Scientist: How does a nanobody grip a helical surface where greasy side chains lie among charged and polar ones? The target is Alba, an archaeal DNA/RNA-binding protein.

Target sequence: MAEESQVMIGKKPVMNYVVACLTAFNSGAKRVVVKARGRSISRAVDVVELLRRAFLKDLNIEKIEIGTQEMSSPDRPKTNVSTIEISLTKKE

Starting nanobody: QVQLQESGGGLVQAGGSLRLSCAASGSISSIKNRGWYRQAPGKQRELVAHSFGGGKTIYADSVKGRFTISRDNAKNTVYLQMNSLKPEDTAVYYCNAIVVDEDEGFTIYWGQGTQVTVSS

A model of the two together, with the target as the first chain:
């Protein structure tokens, strides 16, 4: 029973993530969580808005969470990266 | 920047077939995300079929097995083959194109629509 599926927005075209969300719902997920960080945040919103406006008229945005993730690597100074998580459901 | 022109609508008997065409023109030579929608009187516009490019397609449950979206990339045209038509398929059919600029946002272009009427 796949109650929740997550889609992490990366560098692929926006429409790839739209397809991923549609596939998750069609496979029985009750909730899809779209996640993004930094510059991908606007792309995450584009994914959700394309879903709502073109594909799933009954899409419900259940929750939007923003936050910060601290990032470090051996080669770079510690940085704070903005995050978003958008929880999506469909009305029955 | 992008213009869409539907054609092929008309009156057809129940059980019949019709093929809609949607030619795209303008400054963009190829658009991968193309779809068909319909709006019956008193109802909201609904998705009929969408082609994402690369072979991926989706269909509304009400048309699966009867309608087929296809494309001719050389003509920048998408088609909707509608078989086994029912009076319930009567609607204005719109094509669309979705153009995504990964840095600037997205645009959804709509055609003007073509009437399909299925008589019993």
């Amino acid at each position: 029973m796949a109650e929740e599926s997550q889609v992490m927005i990366g560098k692929k075209p926006v429409m790839n993530y739209v397809v991923a969300c549609l596939t998750a719902f069609n496979s029985g997920a009750k909730r899809v969580v779209v996640k993004a960080r930094g510059r991908s945040i606007s792309r995450a919103v584009d994914v959700v808005e394309l879903l709502r406006r073109a594909f799933l008229k009954d899409l419900n945005i259940e929750k939007i969470e923003i936050g910060t993730q601290e990032m470090s690597s051996p080669d770079r100074p510690k940085t704070n990266v903005s995050t978003i998580e958008i929880s999506l459901t469909k009305k029955e | 920047q992008v213009q869409l022109q539907e054609s092929g609508g008309g009156l057809v008997q129940a059980g019949g077939s019709l093929r809609l065409s949607c030619a795209a023109s303008g400054s963009i030579s190829s658009i991968k995300n193309r779809g068909w929608y319909r709006q019956a009187p008193g109802k909201q516009r609904e998705l009929v079929a969408h082609s994402f490019g690369g072979g991926k397609t989706i269909y509304a449950d009400s048309v699966k097995g009867r309608f087929t979206i296809s494309r001719d990339n050389a003509k920048n045209t998408v088609y909707l083959q509608m078989n086994s038509l029912k009076p319930e398929d009567t609607a204005v059919y719109y094509c669309n194109a979705i153009v995504v600029d990964e840095d600037e946002g997205f645009t959804i272009y709509w055609g003007q629509g073509t009437q399909v009427t299925v008589s019993s």

Colleague: It has to cover the target's M15, V19, L50 and F55 while accommodating neighbours such as R43, D46 and R53. Numbering is sequential along each chain, not by an antibody scheme. All structures and binding effects here are computed rather than measured, and may be mistaken.

Scientist: If the nanobody acquires K to Y at position 56 and I to L at position 58, both in CDR2, which way does binding move?

Colleague: K56 rests on the target's V19, and I58 on its F55. Upward, most likely, and this mutant becomes the incumbent, our best so far. Y56 keeps V19, while L58 grazes the target's L22 and N26. A ring may cover V19 better than lysine does, but the two mutations share the credit.

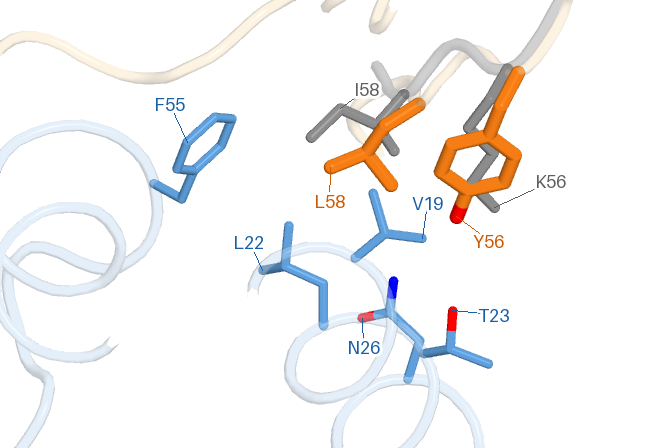
K to Y at 56 and I to L at 58 by the target's V19, L22, T23, N26 and F55, with old side chains gray, new ones orange and the target blue. These views use one predicted model apiece and draw its polar contacts as dashes; the discussion ignores those that don't recur across predictions.

Scientist: Does G to S at position 54 do anything to binding?

Colleague: This CDR2 glycine has no steady contact. Yes, serine strengthens predicted binding and is kept. It brushes the target's V19 and may steady the loop. In this new incumbent, Y56 also hydrogen-bonds to the target's N26.

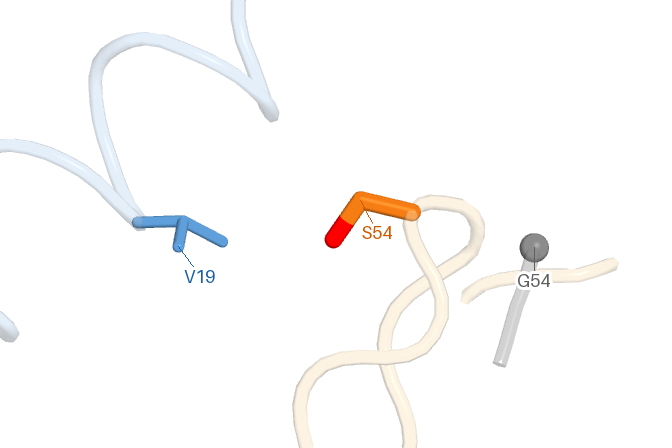
G to S at 54, with the target's V19.

Scientist: Suppose someone swaps in I to M at position 108, in CDR3. An upgrade?

Colleague: I108 lies against the target's L50. No, the prediction is more of a wash, so isoleucine stays. Methionine reaches the target's A54 instead. Packing gained elsewhere on its V18 and F55 may offset the binder's E102 losing hold of P13 and V14.

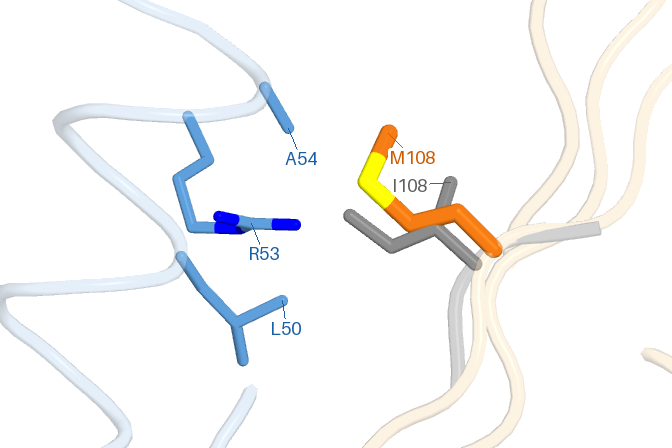
I to M at 108, with the target's L50, R53 and A54.

Scientist: How do Y to K at position 56 and D to Y at position 103 change affinity?

Colleague: Y56 holds the target's V19 and N26; D103, in CDR3, has no steady partner. They probably lower it, so neither is kept. Lysine retains V19 and hydrogen-bonds to the target's T23, while Y103 finds no lasting contact. Losing the ring and its N26 bond is a plausible cause.

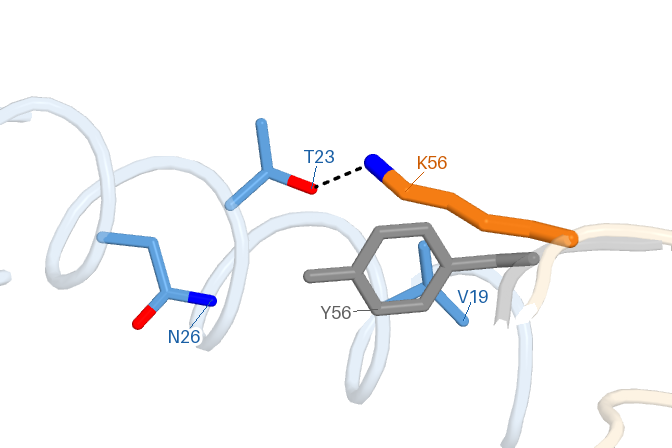
Y to K at 56, with the target's V19, T23 and N26.

Scientist: Would Y to G at position 56, V to L at position 100 and E to R at position 102 mature affinity?

Colleague: Besides Y56's contacts, CDR3's V100 covers the target's V14 and M15. E102 packs against P13 and V14, hydrogen-bonds to V14's backbone and forms a salt bridge with R43. No, predicted affinity erodes sharply. G56 and R102 lose their contacts, and L100 keeps only V14. Arginine may be repelled by R43, though any of these losses could matter.

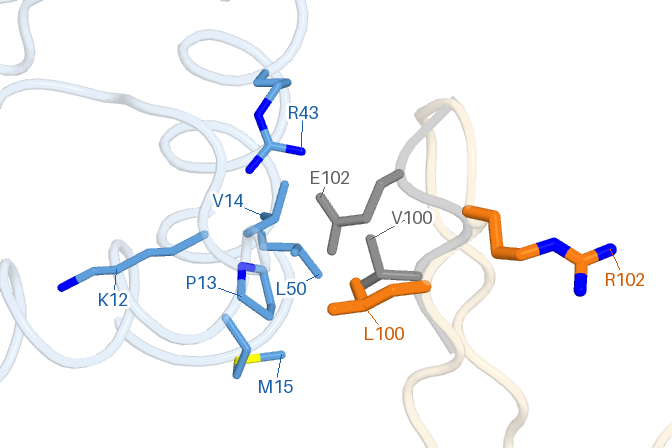
V to L at 100 and E to R at 102, with the target's K12, P13, V14, M15, R43 and L50.

Scientist: Where does binding go with Y to M at position 56 and E to D at position 102?

Colleague: The old residues again hold the target's V19 and N26, and its P13, V14 and R43. Downward, most likely. Methionine keeps only V19, and aspartate only the salt bridge. The shorter acid may be unable to reach both R43 and V14, but the lost N26 bond could also contribute.

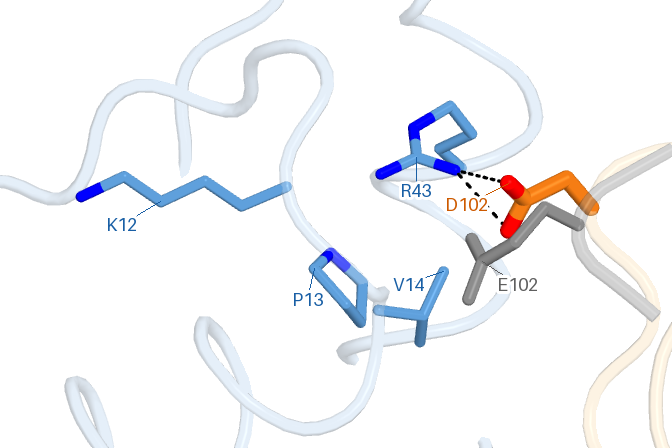
E to D at 102, with the target's K12, P13, V14 and R43.

Scientist: Do L to I at position 58 and I to Y at position 98 affect binding?

Colleague: L58 leans on the target's L22, and CDR3's I98 sits among its M15, L50 and F55. Yes, they greatly weaken predicted binding. No reliable binding arrangement emerges, so there are no contacts to interpret. I suspect tyrosine crowds that greasy patch, since the starting design tolerates I58.

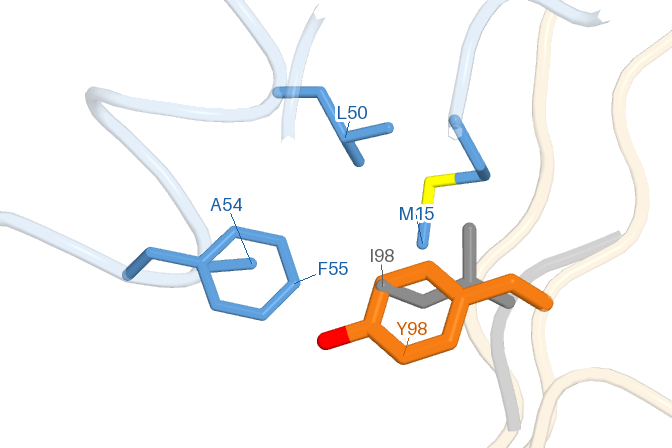
I to Y at 98, with the target's M15, L50, A54 and F55.

Scientist: Is D to Y at position 103, alone, an upgrade?

Colleague: D103 has no steady partner. No, it is predicted to be a wash, and the incumbent stands. Tyrosine lies against the target's R39 and R43, apparently to little benefit. That points to lysine at 56 as the liability when those two mutations come together.

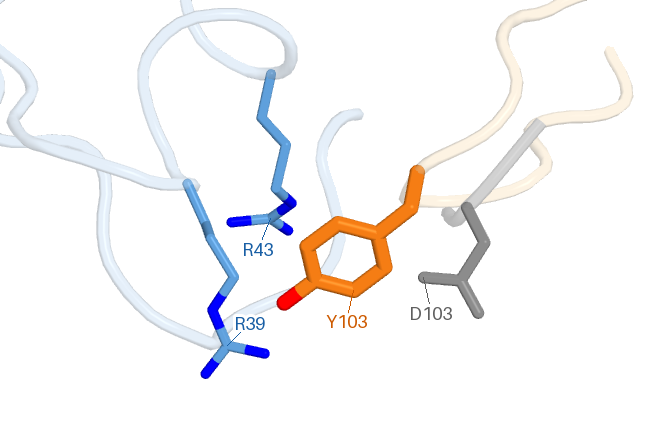
D to Y at 103, with the target's R39 and R43.

Scientist: How does S to H at position 54 change affinity?

Colleague: S54 just touches the target's V19. Histidine probably lowers it. The ring makes no steady contact, and may be too bulky for the place serine occupies.

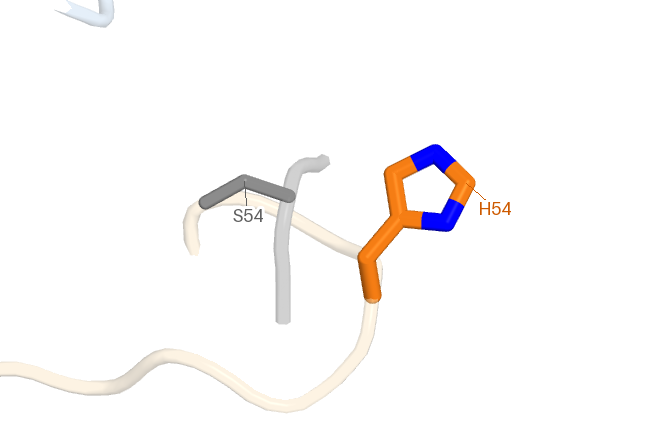
S to H at 54, with the old binder laid onto the new pose and no target residue near enough to draw.

Scientist: Would I to W at position 98 count as affinity-maturing?

Colleague: I98 contacts the target's M15, L50 and F55. No, modelled affinity falls steeply. Tryptophan keeps all three and adds A54, and CDR2 gains packing, but the binder's E102 loses P13 and V14. The mutant at 108 loses those too without a net cost, so the likelier problem is fitting a large ring here.

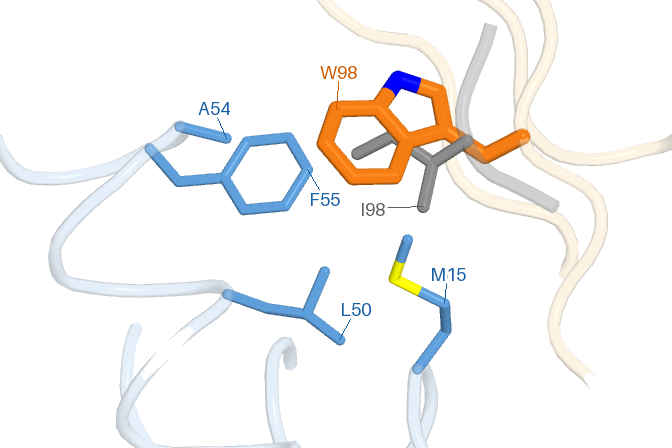
I to W at 98, with the target's M15, L50, A54 and F55.

Scientist: Imagine I to T at position 28, D to G at position 103 and E to R at position 104. Which way does binding move?

Colleague: I28 is in CDR1, the others in CDR3, and none has a steady contact. Upward, most likely, and all three enter the incumbent. The new residues make no steady contacts either, and the binder's I98 slips off the target's L50. The contacts don't explain this gain; loop shape or overall charge might.

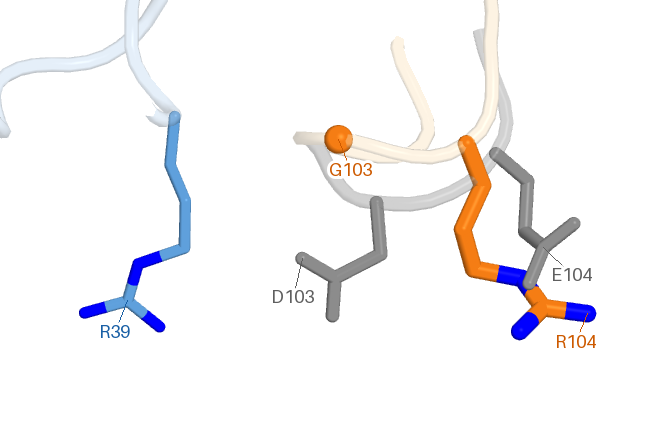
D to G at 103 and E to R at 104, with the target's R39.

Scientist: Do F to V at position 52 and E to K at position 102 do anything?

Colleague: CDR2's F52 spans the target's M15, V19, L22 and F55, while E102 holds P13, V14 and R43. Yes, predicted binding weakens greatly. Valine reaches only M15 and V19, lysine has no steady partner, and the binder's Y56 loses its N26 bond. Reduced nonpolar coverage and a positive charge near R43 could both hurt.

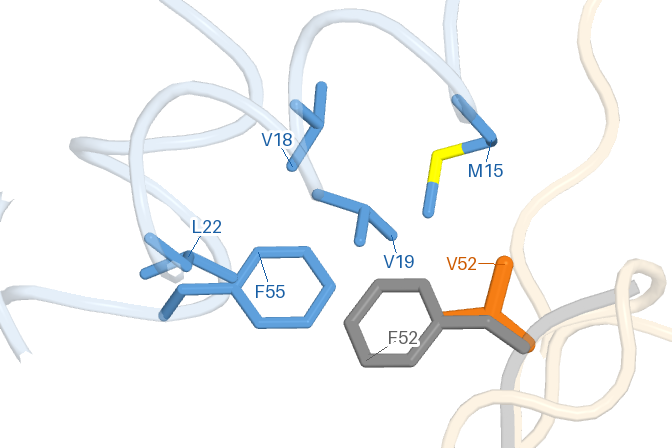
F to V at 52, with the target's M15, V18, V19, L22 and F55.

Scientist: Suppose we swap in H to W at position 50, G to R at position 105 and F to M at position 106. An upgrade?

Colleague: CDR2's H50 touches the target's F55. In CDR3, G105 skims its D46, and F106 lies across D46, E49, L50 and R53. No, a large predicted downgrade. W50 adds M15, but R105 has no steady contact and M106 keeps only D46 and L50. A flat ring may cover those long charged side chains better, though no mutation is isolated.

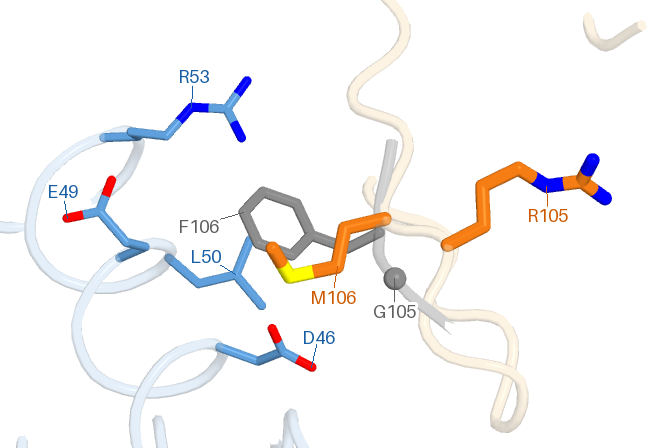
G to R at 105 and F to M at 106, with the target's D46, E49, L50 and R53.

Scientist: How do L to W at position 58, V to A at position 100 and I to V at position 108 change affinity?

Colleague: The old residues meet the target's L22, its V14 and M15, and its L50, respectively. They probably lower it a great deal. W58 only grazes N26, A100 loses M15, V108 scarcely reaches L50, and the binder's Y56 loses its hydrogen bond. The smaller side chains may leave gaps, while tryptophan may disturb CDR2.

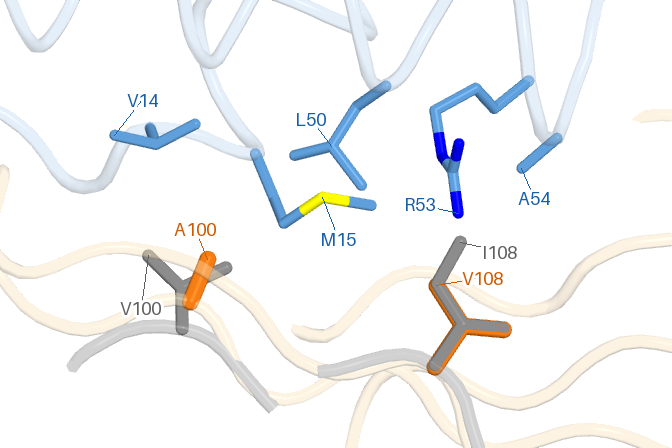
V to A at 100 and I to V at 108, with the target's V14, M15, L50, R53 and A54.

Scientist: Would F to H at position 52 and L to F at position 58 mature affinity?

Colleague: F52 covers the target's M15, V19, L22 and F55, and L58 shares L22. No, predicted affinity erodes badly. Histidine keeps M15 and V19 and hydrogen-bonds to the target's N16, but gives up L22 and F55. F58 retains L22, and the binder's Y56 loses its N26 bond. A polar ring may suit this greasy surface poorly, though F58 could share the blame.

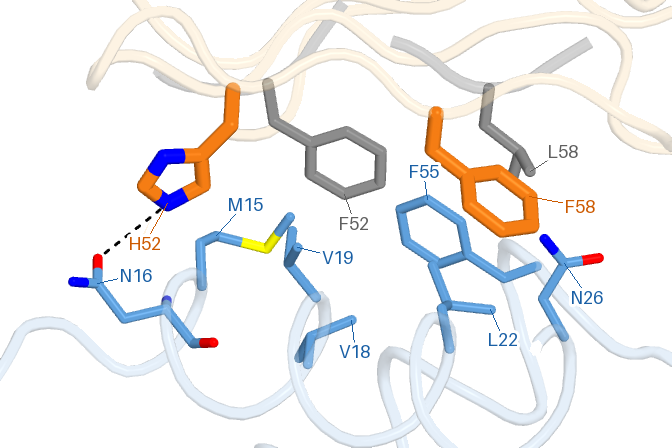
F to H at 52 and L to F at 58, with the target's M15, N16, V18, V19, L22, N26 and F55.

Scientist: If the incumbent acquires S to G at position 54, where does binding go?

Colleague: S54 now brushes the target's N16 and V19. Downward, most likely, so serine stays. Glycine has no steady contact, and the binder's Y56 loses its bond to N26, which fits the idea that serine helps position the loop.

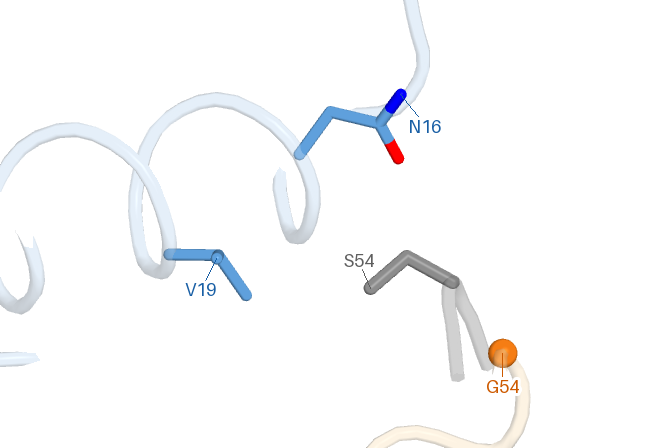
S to G at 54, with the target's N16 and V19.

Scientist: Which design comes out best overall?

Colleague: The one carrying T28, S54, Y56, L58, G103 and R104. It is predicted to bind far better than the start, with a confidently modelled interface.

Final nanobody: QVQLQESGGGLVQAGGSLRLSCAASGSTSSIKNRGWYRQAPGKQRELVAHSFGSGYTLYADSVKGRFTISRDNAKNTVYLQMNSLKPEDTAVYYCNAIVVDEGRGFTIYWGQGTQVTVSS

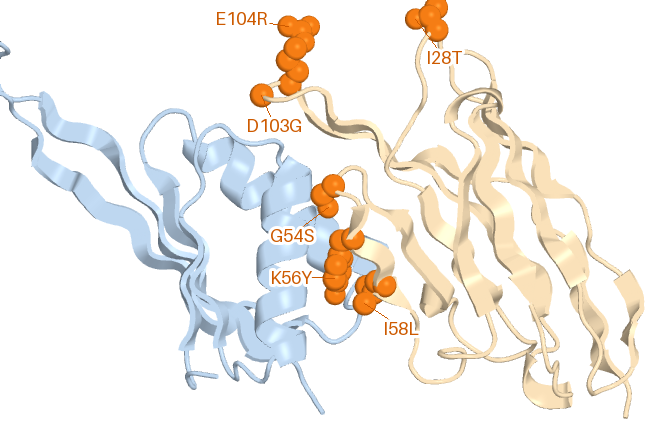
The whole final complex, with the target pale blue, the binder pale orange and side chains differing from the start as orange spheres.

Scientist: So what does this target want from a binder?

Colleague: The predictions favor well-fitted nonpolar side chains over its helices: the binder's F52 across M15, V19, L22 and F55, L58 on L22, I98 on M15 and F55, V100 on V14 and M15, and F106 and I108 around L50. At the edges they favor a small serine at 54, tyrosine at 56 bonding to the target's N26, and glutamate at 102 reaching both its R43 and the V14 backbone. The binder's N33, Y37 and H50 add contacts with M15, the A54 backbone and F55, respectively.

They argue against large rings at 98 and histidine or glycine at 54. Less certainly, since those mutations come in groups, they disfavor a positive charge at 102, a smaller or polar residue at 52, and trimming 100, 106 or 108. Extra contacts alone do not ensure better predicted binding.